The target is a putative ATP-dependent zinc protease domain-containing protein from Roseibacillus persicicus, and the sequence used may be just one domain of it. The site spans several strands and their neighbouring loops and helices, with a mix of charged and hydrophobic side chains.

Target sequence: MKDYRIARIEKQAEAVWGKDRSPKEMLVIGRREWIGLPQLGVSALHGKIDTGAYRSSLHAEQVEAFMREDEEWVRFITHSQDGREVACQCEVAFRKRVKSSNGEARERYFLRTKFRTPRGLEWPVLVSLADRSEMTFPLLIGRRALSRRFVVDTSQSHLLGSQGDLTGKHWKRKRKENQQGE

The starting binder was a helical minibinder of 74 residues: GLFEELEKLLEKAKKKGEKYVDIKELKKLGNKMLEEVDEKENASELAELMLYKVEEGEFKEALEAFRLVVEEVR

In silico complex, binder last:
């Protein structure tokens, strides 16, 4: 059973990711990495790698659901790493009641979106929205977002690259030094 | 049920193309399946793959992923 399932999943993952970094050569990452969420307009956030969490979690406040063309959407505010507010909208994949550590159950929105690394690797992820305003990391990266792609070296940080690589890739070209003006 | 409706839509999309299938309904049912199998080991991964393939218009691969979800939860 395990060998059969593993072989089938690896084959399907290869078909999905075949044009990206190969799943056969997993990348080494540190315990914390810079991650962009381009479909949400978030260029860079500091992400804590947490293999104890299944799903990733993104800081969100002022969360409000609305209907758009008969589909459920959510709007919310998050903060870029420099503290600026980022207004986001995304289609809701589903809602799920989640118990916190204090036993209180709250409904959370889960979104299908993408993570992006400083060197341009993008992949789809499922991210829940939570109030992380009192947490050190606005983004928690759960093990499902890492599966078959990353190996974690807990002694390291930011092996995927710098915050600036993410912010410069979208608007301000780091290569604008090559004479074109910025 | 949910899985039977999802399979029918995926098979139609594979055979006839996305123009002949209500893609919004396909995604809605896919997200409902994803919620039902959330955190169930490989079933969650396969459901995510299925939805990714639907969004890419790769319905053969989406149907294959869906059938693997069914096997996993059987």
């Amino acid at each position: 059973m395990k060998d059969y399932r593993i072989a089938r999943i690896e084959k399907q993952a290869e078909a999905v990711w075949g044009k990206d970094r190969s799943p056969k050569e997993m990348l080494v990452i540190g315990r914390r990495e810079w991650i962009g969420l381009p479909q949400l307009g978030v260029s860079a956030l500091h992400g804590k790698i947490d293999t104890g969490a299944y799903r990733s979690s993104l800081h969100a406040e002022q969360v409000e659901a609305f209907m758009r063309e008969d589909e459920e959407w959510v709007r919310f505010i998050t903060h870029s790493q420099d503290g600026r507010e980022v207004a986001c909208q995304c289609e809701v994949a589903f809602r799920k009641r989640v118990k916190s550590s204090n036993g209180e159950a709250r409904e959370r929105y889960f979104l299908r979106t993408k993570f992006r690394t400083p060197r341009g690797l993008e992949w789809p992820v499922l991210v829940s929205l939570a109030d992380r305003s009192e947490m050190t990391f606005p983004l928690l990266i759960g093990r499902r977002a890492l599966s078959r792609r990353f190996v974690v070296d807990t002694s390291q940080s930011h092996l995927l690259g710098s915050q600036g690589d993410l912010t410069g890739k979208h608007w301000k070209r780091k290569r604008k030094e090559n004479q074109q003006g910025e | 049920g949910l899985f039977e409706e999802l399979e029918k839509l995926l098979e139609k999309a594979k055979k006839k193309g996305e123009k002949y299938v209500d893609i919004k309904e396909l995604k809605k049912l896919g997200n409902k399946m994803l919620e039902e199998v959330d955190e169930k080991e490989n079933a969650s991964e396969l459901a995510e793959l299925m939805l990714y393939k639907v969004e890419e218009g790769e319905f053969k691969e989406a149907l294959e992923a869906f059938r693997l979800v069914v096997e996993e939860v059987r």

All structures and changes in binding here came from computation, not from measurement. Each design was built on the working design, meaning the best one so far, and compared with it.

## Design 1: E45->D, E72->D

E45->D and E72->D were predicted to weaken binding, and neither was kept. In binder helix 3, E45 had lain against target R144 and R148 and formed salt bridges with both. Aspartate, one carbon shorter, retained only the R144 bridge. Binder D72 in helix 4 gained a backbone hydrogen bond with target R5, and the pose shifted, so lost reach may be only part of the explanation.

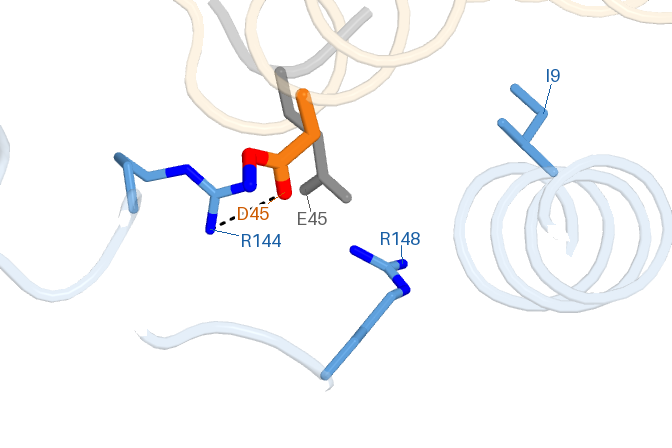
E45->D near target I9, R144 and R148, with the old side chain gray, the new one orange and target residues blue. Throughout, dashed lines are the polar contacts of just the one model drawn; the text follows the consensus of the predictions, so the two can differ.

## Design 2: N31->S, Y52->F

With N31->S and Y52->F, the modelled interaction got much weaker. N31 in binder helix 2 had touched target A93 and hydrogen-bonded to R112, whereas serine bonded only to the A93 backbone. In helix 3, phenylalanine lost the tyrosine's contact with target P124. The salt bridge from binder K27 to target E91 also went. Two conservative-looking edits had disturbed several contacts, and both were dropped.

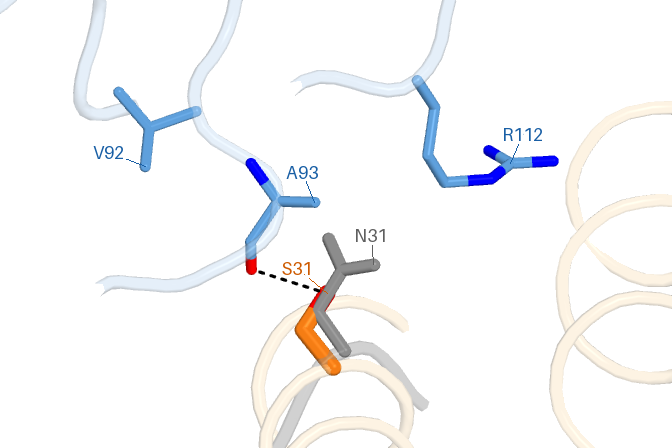
N31->S beside target V92, A93 and R112.

## Design 3: E48->Y, L51->Y

Predicted binding was sharply reduced by E48->Y and L51->Y, both in binder helix 3. Position 48 traded salt bridges with target R55 and R144 for contact with P124 and V125, including a bond to the V125 backbone. Y51 stayed against target R112 and added a hydrogen bond. However, binder E55 lost its bridge to R112, and binder L34 left target L126. The two rings may have crowded their neighbours.

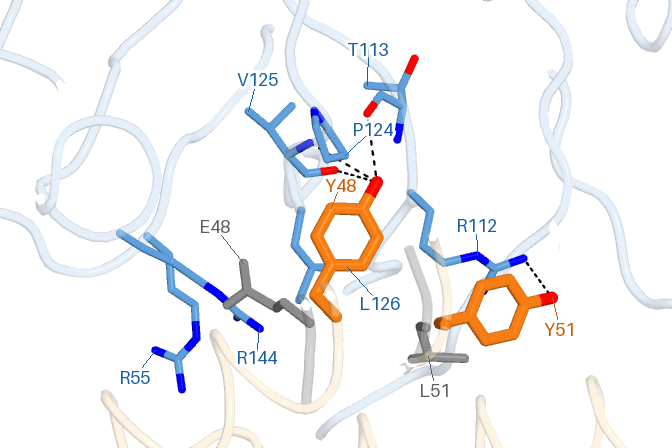
E48->Y and L51->Y among target R55, R112, P124, V125 and R144.

## Design 4: E45->W, L51->Q, L68->W

The design carrying E45->W, L51->Q and L68->W was predicted to bind far more weakly. It could not be placed reliably on the target, so its new contacts are unknown. The edits removed the acid paired with target R144 and R148, made the side chain against target R112 polar, and added bulk in binder helix 4. Any of these could have contributed.

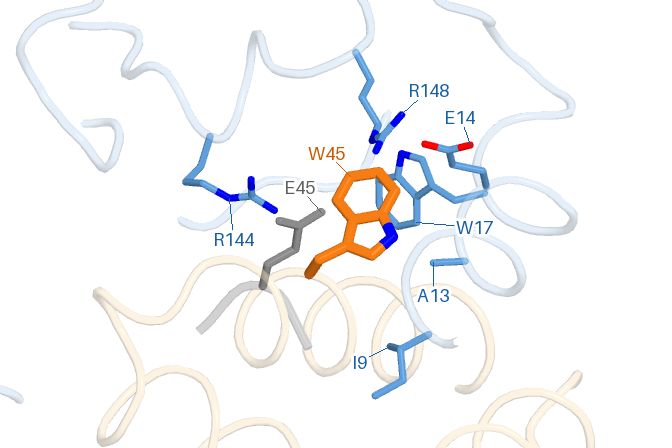
E45->W with target W17, R144 and R148.

## Design 5: S44->Y, E71->Y

S44->Y and E71->Y greatly reduced predicted binding, leaving the starting binder as the working design. S44 in binder helix 3 had rested against target Y54, and E71 in helix 4 had hydrogen-bonded to target Y4. A tyrosine may not fit in the serine's space, but there was no trustworthy pose in which to check that.

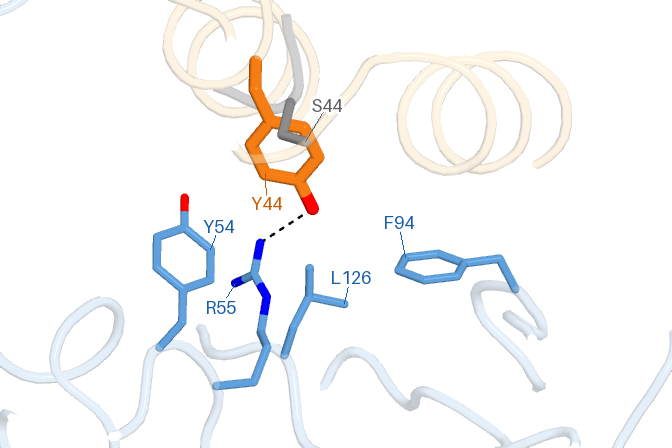
S44->Y near target Y54, R55, F94 and L126.

## Design 6: D38->Y, L49->F

With D38->Y and L49->F, the modelled interaction got stronger, and this became the working design. D38, in the loop between binder helices 2 and 3, had formed salt bridges with target R55 and K96 and touched F94. In a shifted pose, tyrosine lay against all three and reached target F110.

Arginine and lysine have long hydrocarbon stems, so together with two phenylalanines they can make a good seat for a ring. That plausibly outweighed the lost charge pairs. Binder F49 in helix 3 kept the leucine's contact with target V16 and may also have helped.

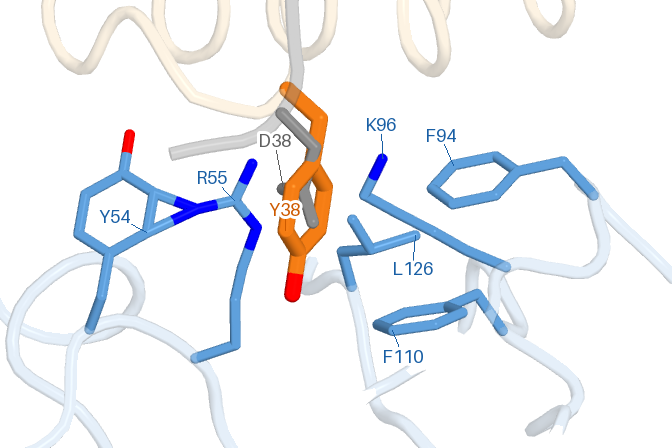
D38->Y among target R55, F94, K96 and F110.

## Design 7: K24->L, E45->I

K24->L and E45->I reduced predicted binding and were discarded. In binder helix 2, L24 still touched target E71 but lost the lysine's salt bridge to E69. Likewise, I45 stayed against target R144 without the glutamate's bridges to R144 and R148. Both edits gave up charge pairing without finding new partners, which probably explains the decline.

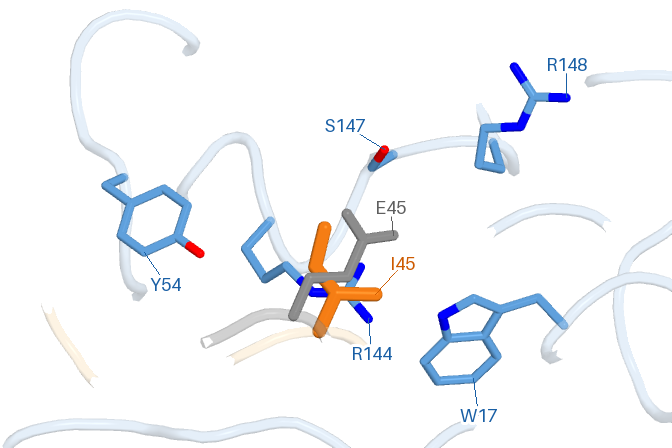
E45->I beside target W17, R144 and R148.

## Design 8: F49->L, L51->E

The reversion F49->L, together with L51->E, was predicted to weaken binding greatly. L49 touched target W17 as well as V16, and E51 replaced the leucine's packing against target R112 with a salt bridge. The binder shifted, gaining bridges to target K19 and D20 while its K24 lost hold of target E69 and E71. New salt bridges evidently did not guarantee a better prediction, and the working design stood.

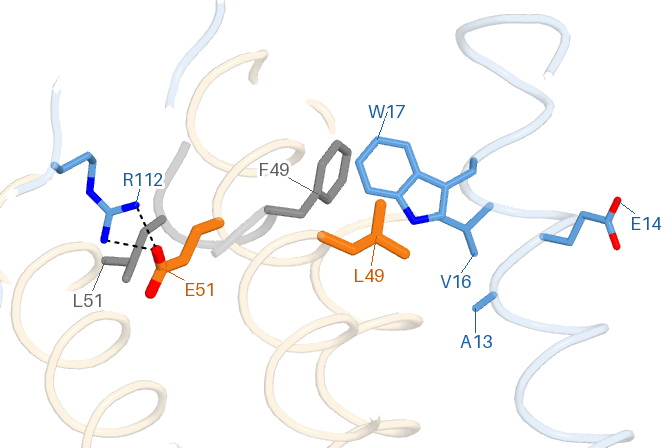
F49->L and L51->E with target V16, W17 and R112.

## Design 9: E48->M, F49->N, Y52->N

Predicted binding was essentially unchanged by E48->M, F49->N and Y52->N, so they were not adopted. As the pose shifted, M48 exchanged a salt bridge with target R144 for packing against R112, P124, V125 and L126. N49 touched target W17 instead of V16, and N52 remained on target P124. A gain from methionine might have been offset by removing the aromatic rings, though the effects were not separated.

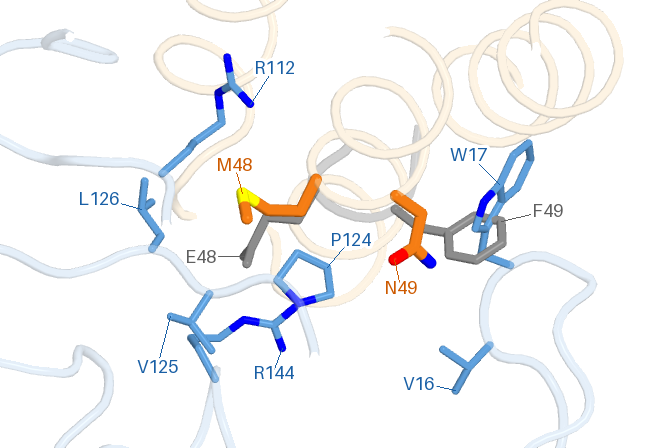
E48->M and F49->N near target V16, W17, P124, V125 and L126.

## Design 10: I23->L, E35->K, E48->M

I23->L, E35->K and E48->M gave a design predicted to bind much more tightly, and all three entered the working design. M48 again left target R144 for R112, P124, V125 and L126, a largely nonpolar patch that should suit a flexible hydrophobic side chain. This time binder F49 and Y52 were retained.

In binder helix 2, K35 kept the contact with target F94 and added a hydrogen bond to the R95 backbone, while position 23 had no lasting target contact before or after. Binder Y38 also picked up target Y54. Methionine is an appealing explanation, but it cannot take the credit alone.

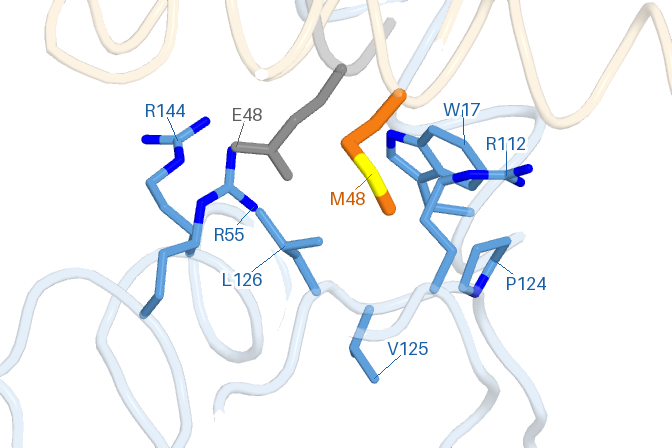
E48->M among target R112, P124, V125, L126 and R144.

## Design 11: K35->P, E41->G, E45->I

After K35->P, E41->G and E45->I, the modelled interaction got far weaker, and no dependable pose emerged. In the working design, E41 of helix 3 paired with target R143 and R144, and E45 with target R55 and R144. Both charges were now gone, along with the lysine against target F94. Proline and glycine also tend to destabilize helices, so the binder's fold may have suffered.

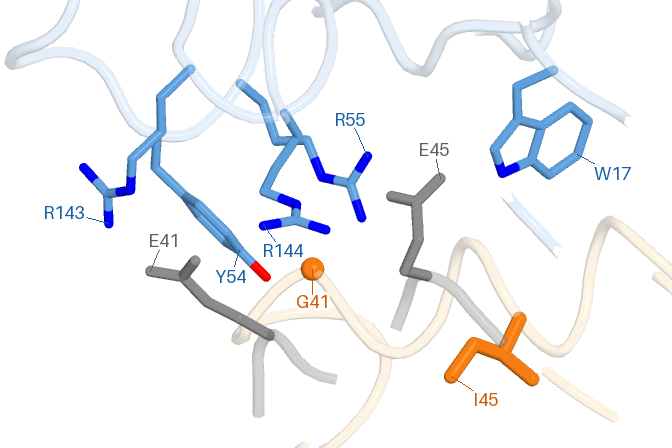
E41->G and E45->I, overlaid on the earlier design's pose, near target Y54, R55, R143 and R144.

## Design 12: N31->F, Y52->F, L68->Y

N31->F, Y52->F and L68->Y were predicted to weaken binding substantially and were set aside. F31 lay against target E91, A93 and R112 but could not supply the asparagine's hydrogen bond to R112, and binder L34 lost contact with that arginine too. F52 stayed on target P124, while Y68 reached target Q12. As in design 2, the lost hydrogen bond is a suspect, but both designs also carried Y52->F.

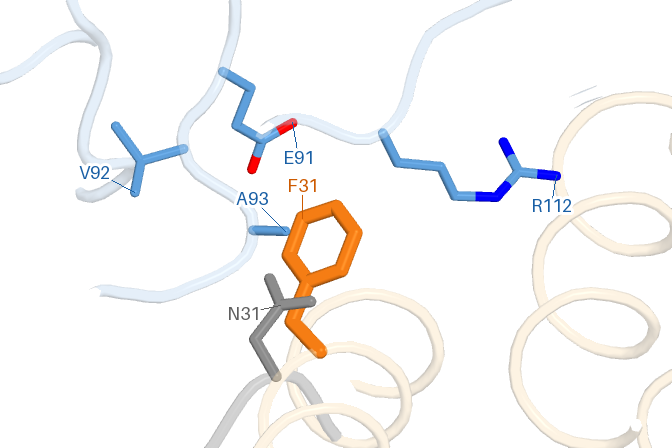
N31->F beside target E91, A93 and R112.

## Design 13: Y52->H, E55->T, L68->M

Predicted binding was reduced with Y52->H, E55->T and L68->M. H52 kept target P124 and added W17, and M68 met target I9 where leucine had only grazed R8. In binder helix 3, the short, neutral T55 lost the glutamate's salt bridge to target R112. That was the clearest loss and a likely cause.

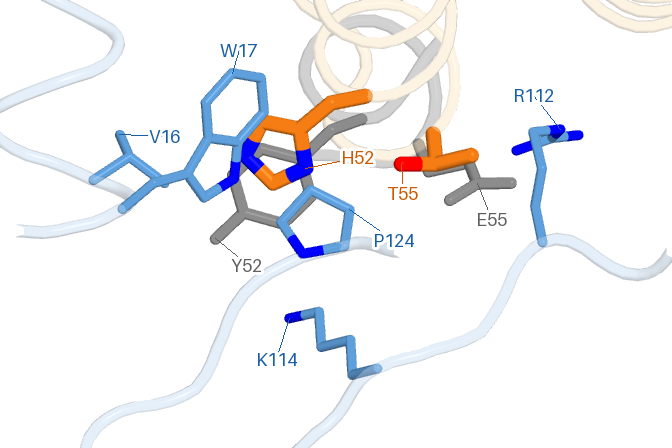
Y52->H and E55->T with target W17, R112 and P124.

## Design 14: E39->Y, E41->Q, L51->G

Combining E39->Y, E41->Q and L51->G made the modelled interaction much weaker, with the binder's placement left uncertain. The edits removed the charges that paired binder loop residue E39 with target K96 and binder E41 with target R143 and R144. Glycine also left no side chain to rest against target R112, and may have loosened helix 3.

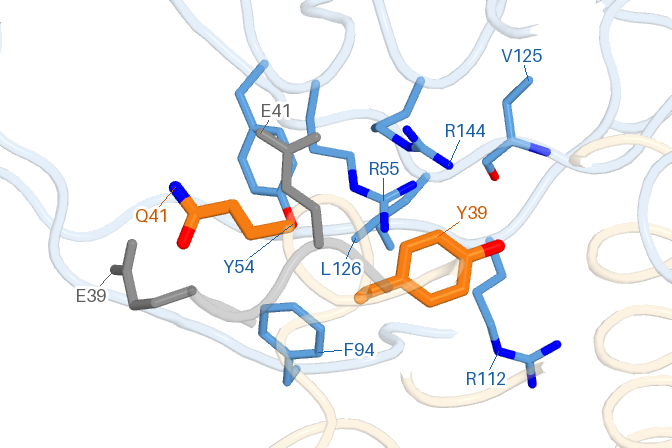
E41->Q and E39->Y, superimposed on the earlier design's pose, with target Y54, R55, F94 and R144.

## Design 15: F49->L, L51->I, K53->E

With F49->L, L51->I and K53->E, the binder was predicted to bind far more weakly. The pose moved, and L49 touched target Q12 where phenylalanine had covered V16 and W17. I51 still met target R112, while position 53 lost only a faint contact with target V16. Salt bridges from binder E41 to target R144 and binder E45 to target R55 also broke. The F49 ring may have helped hold helix 3 in position.

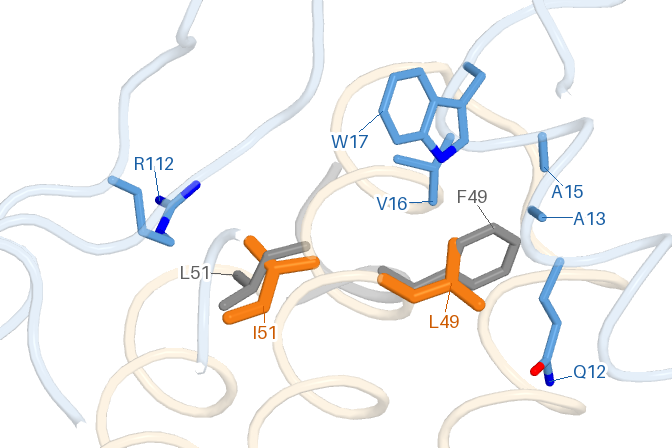
F49->L and L51->I near target Q12, V16, W17 and R112.

## Design 16: K35->Q, E45->D, Y52->N

K35->Q, E45->D and Y52->N left predicted binding about level, and the working design was retained. Q35 reproduced the lysine's contacts with target F94 and the R95 backbone, suggesting that a positive charge was not essential there. D45 kept a bridge to target R144 and swapped R55 for R148. N52 touched target P124, as tyrosine had.

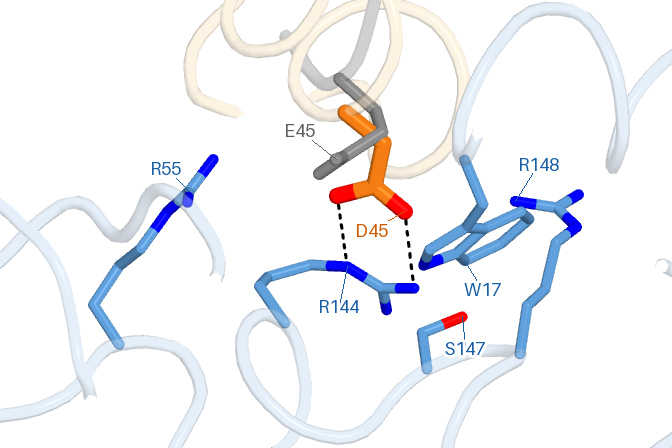
E45->D beside target R55, R144 and R148.

## Design 17: Y38->I, L46->V

Y38->I and L46->V were predicted to weaken binding and were not kept. I38 still touched target F94, K96 and L126 and made backbone hydrogen bonds with Y54 and R55. It lost the ring's packing against target Y54, R55 and F110, and binder E45 lost its bridge to R55. Binder position 46 had no persistent target contact either way, so poorer filling at 38 is the likelier cause.

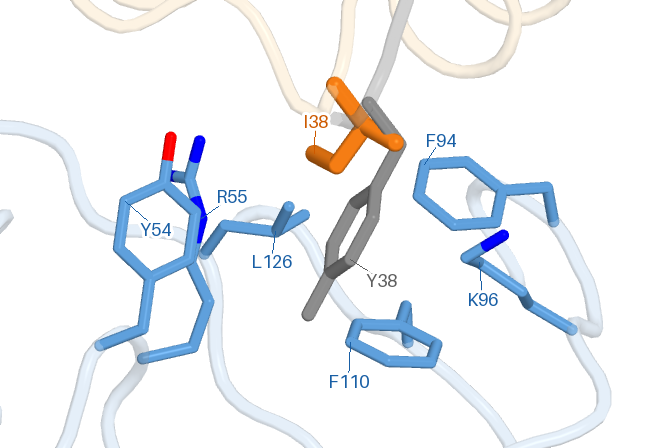
Y38->I among target Y54, R55, F94, K96, F110 and L126.

## The final design

Design 10 was the best overall, with a confidently modelled interface and predicted binding far stronger than at the start. It carried D38->Y and L49->F from design 6, plus I23->L, E35->K and E48->M.

Final sequence: GLFEELEKLLEKAKKKGEKYVDLKELKKLGNKMLKEVYEKENASELAMFMLYKVEEGEFKEALEAFRLVVEEVR

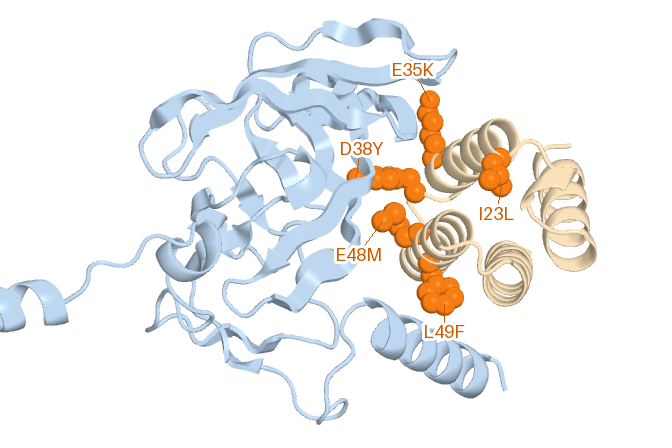
The whole final complex, with the target pale blue, the binder pale orange and side chains that differ from the start as orange spheres.

## What this target wants from a binder

The predictions favored hydrophobic packing bordered by charge pairs, although edits always came in groups and each position's role is an inference. On the binder, they favored tyrosine at 38 against target Y54, R55, F94, K96, F110 and L126, flexible methionine at 48 over target P124 to L126, and phenylalanine at 49 on target V16 and W17.

Around target R112, the preferred binder arrangement was a hydrogen bond from N31, leucines at 34 and 51, and an acid at 55. Binder acids at 39, 41 and 45 served target K96, R143, R144 and R55, while binder K24 and K27 paired with target E69 and E91. There was some latitude at binder positions 35 (lysine or glutamine) and 52 (tyrosine or asparagine).

The predictions argued against neutralizing the bordering charges, putting large rings at binder positions 31, 44, 45 or 48, and introducing proline or glycine into the interface helices. They also favored leaving binder L51 alone, since every design that replaced it was predicted to bind far more weakly.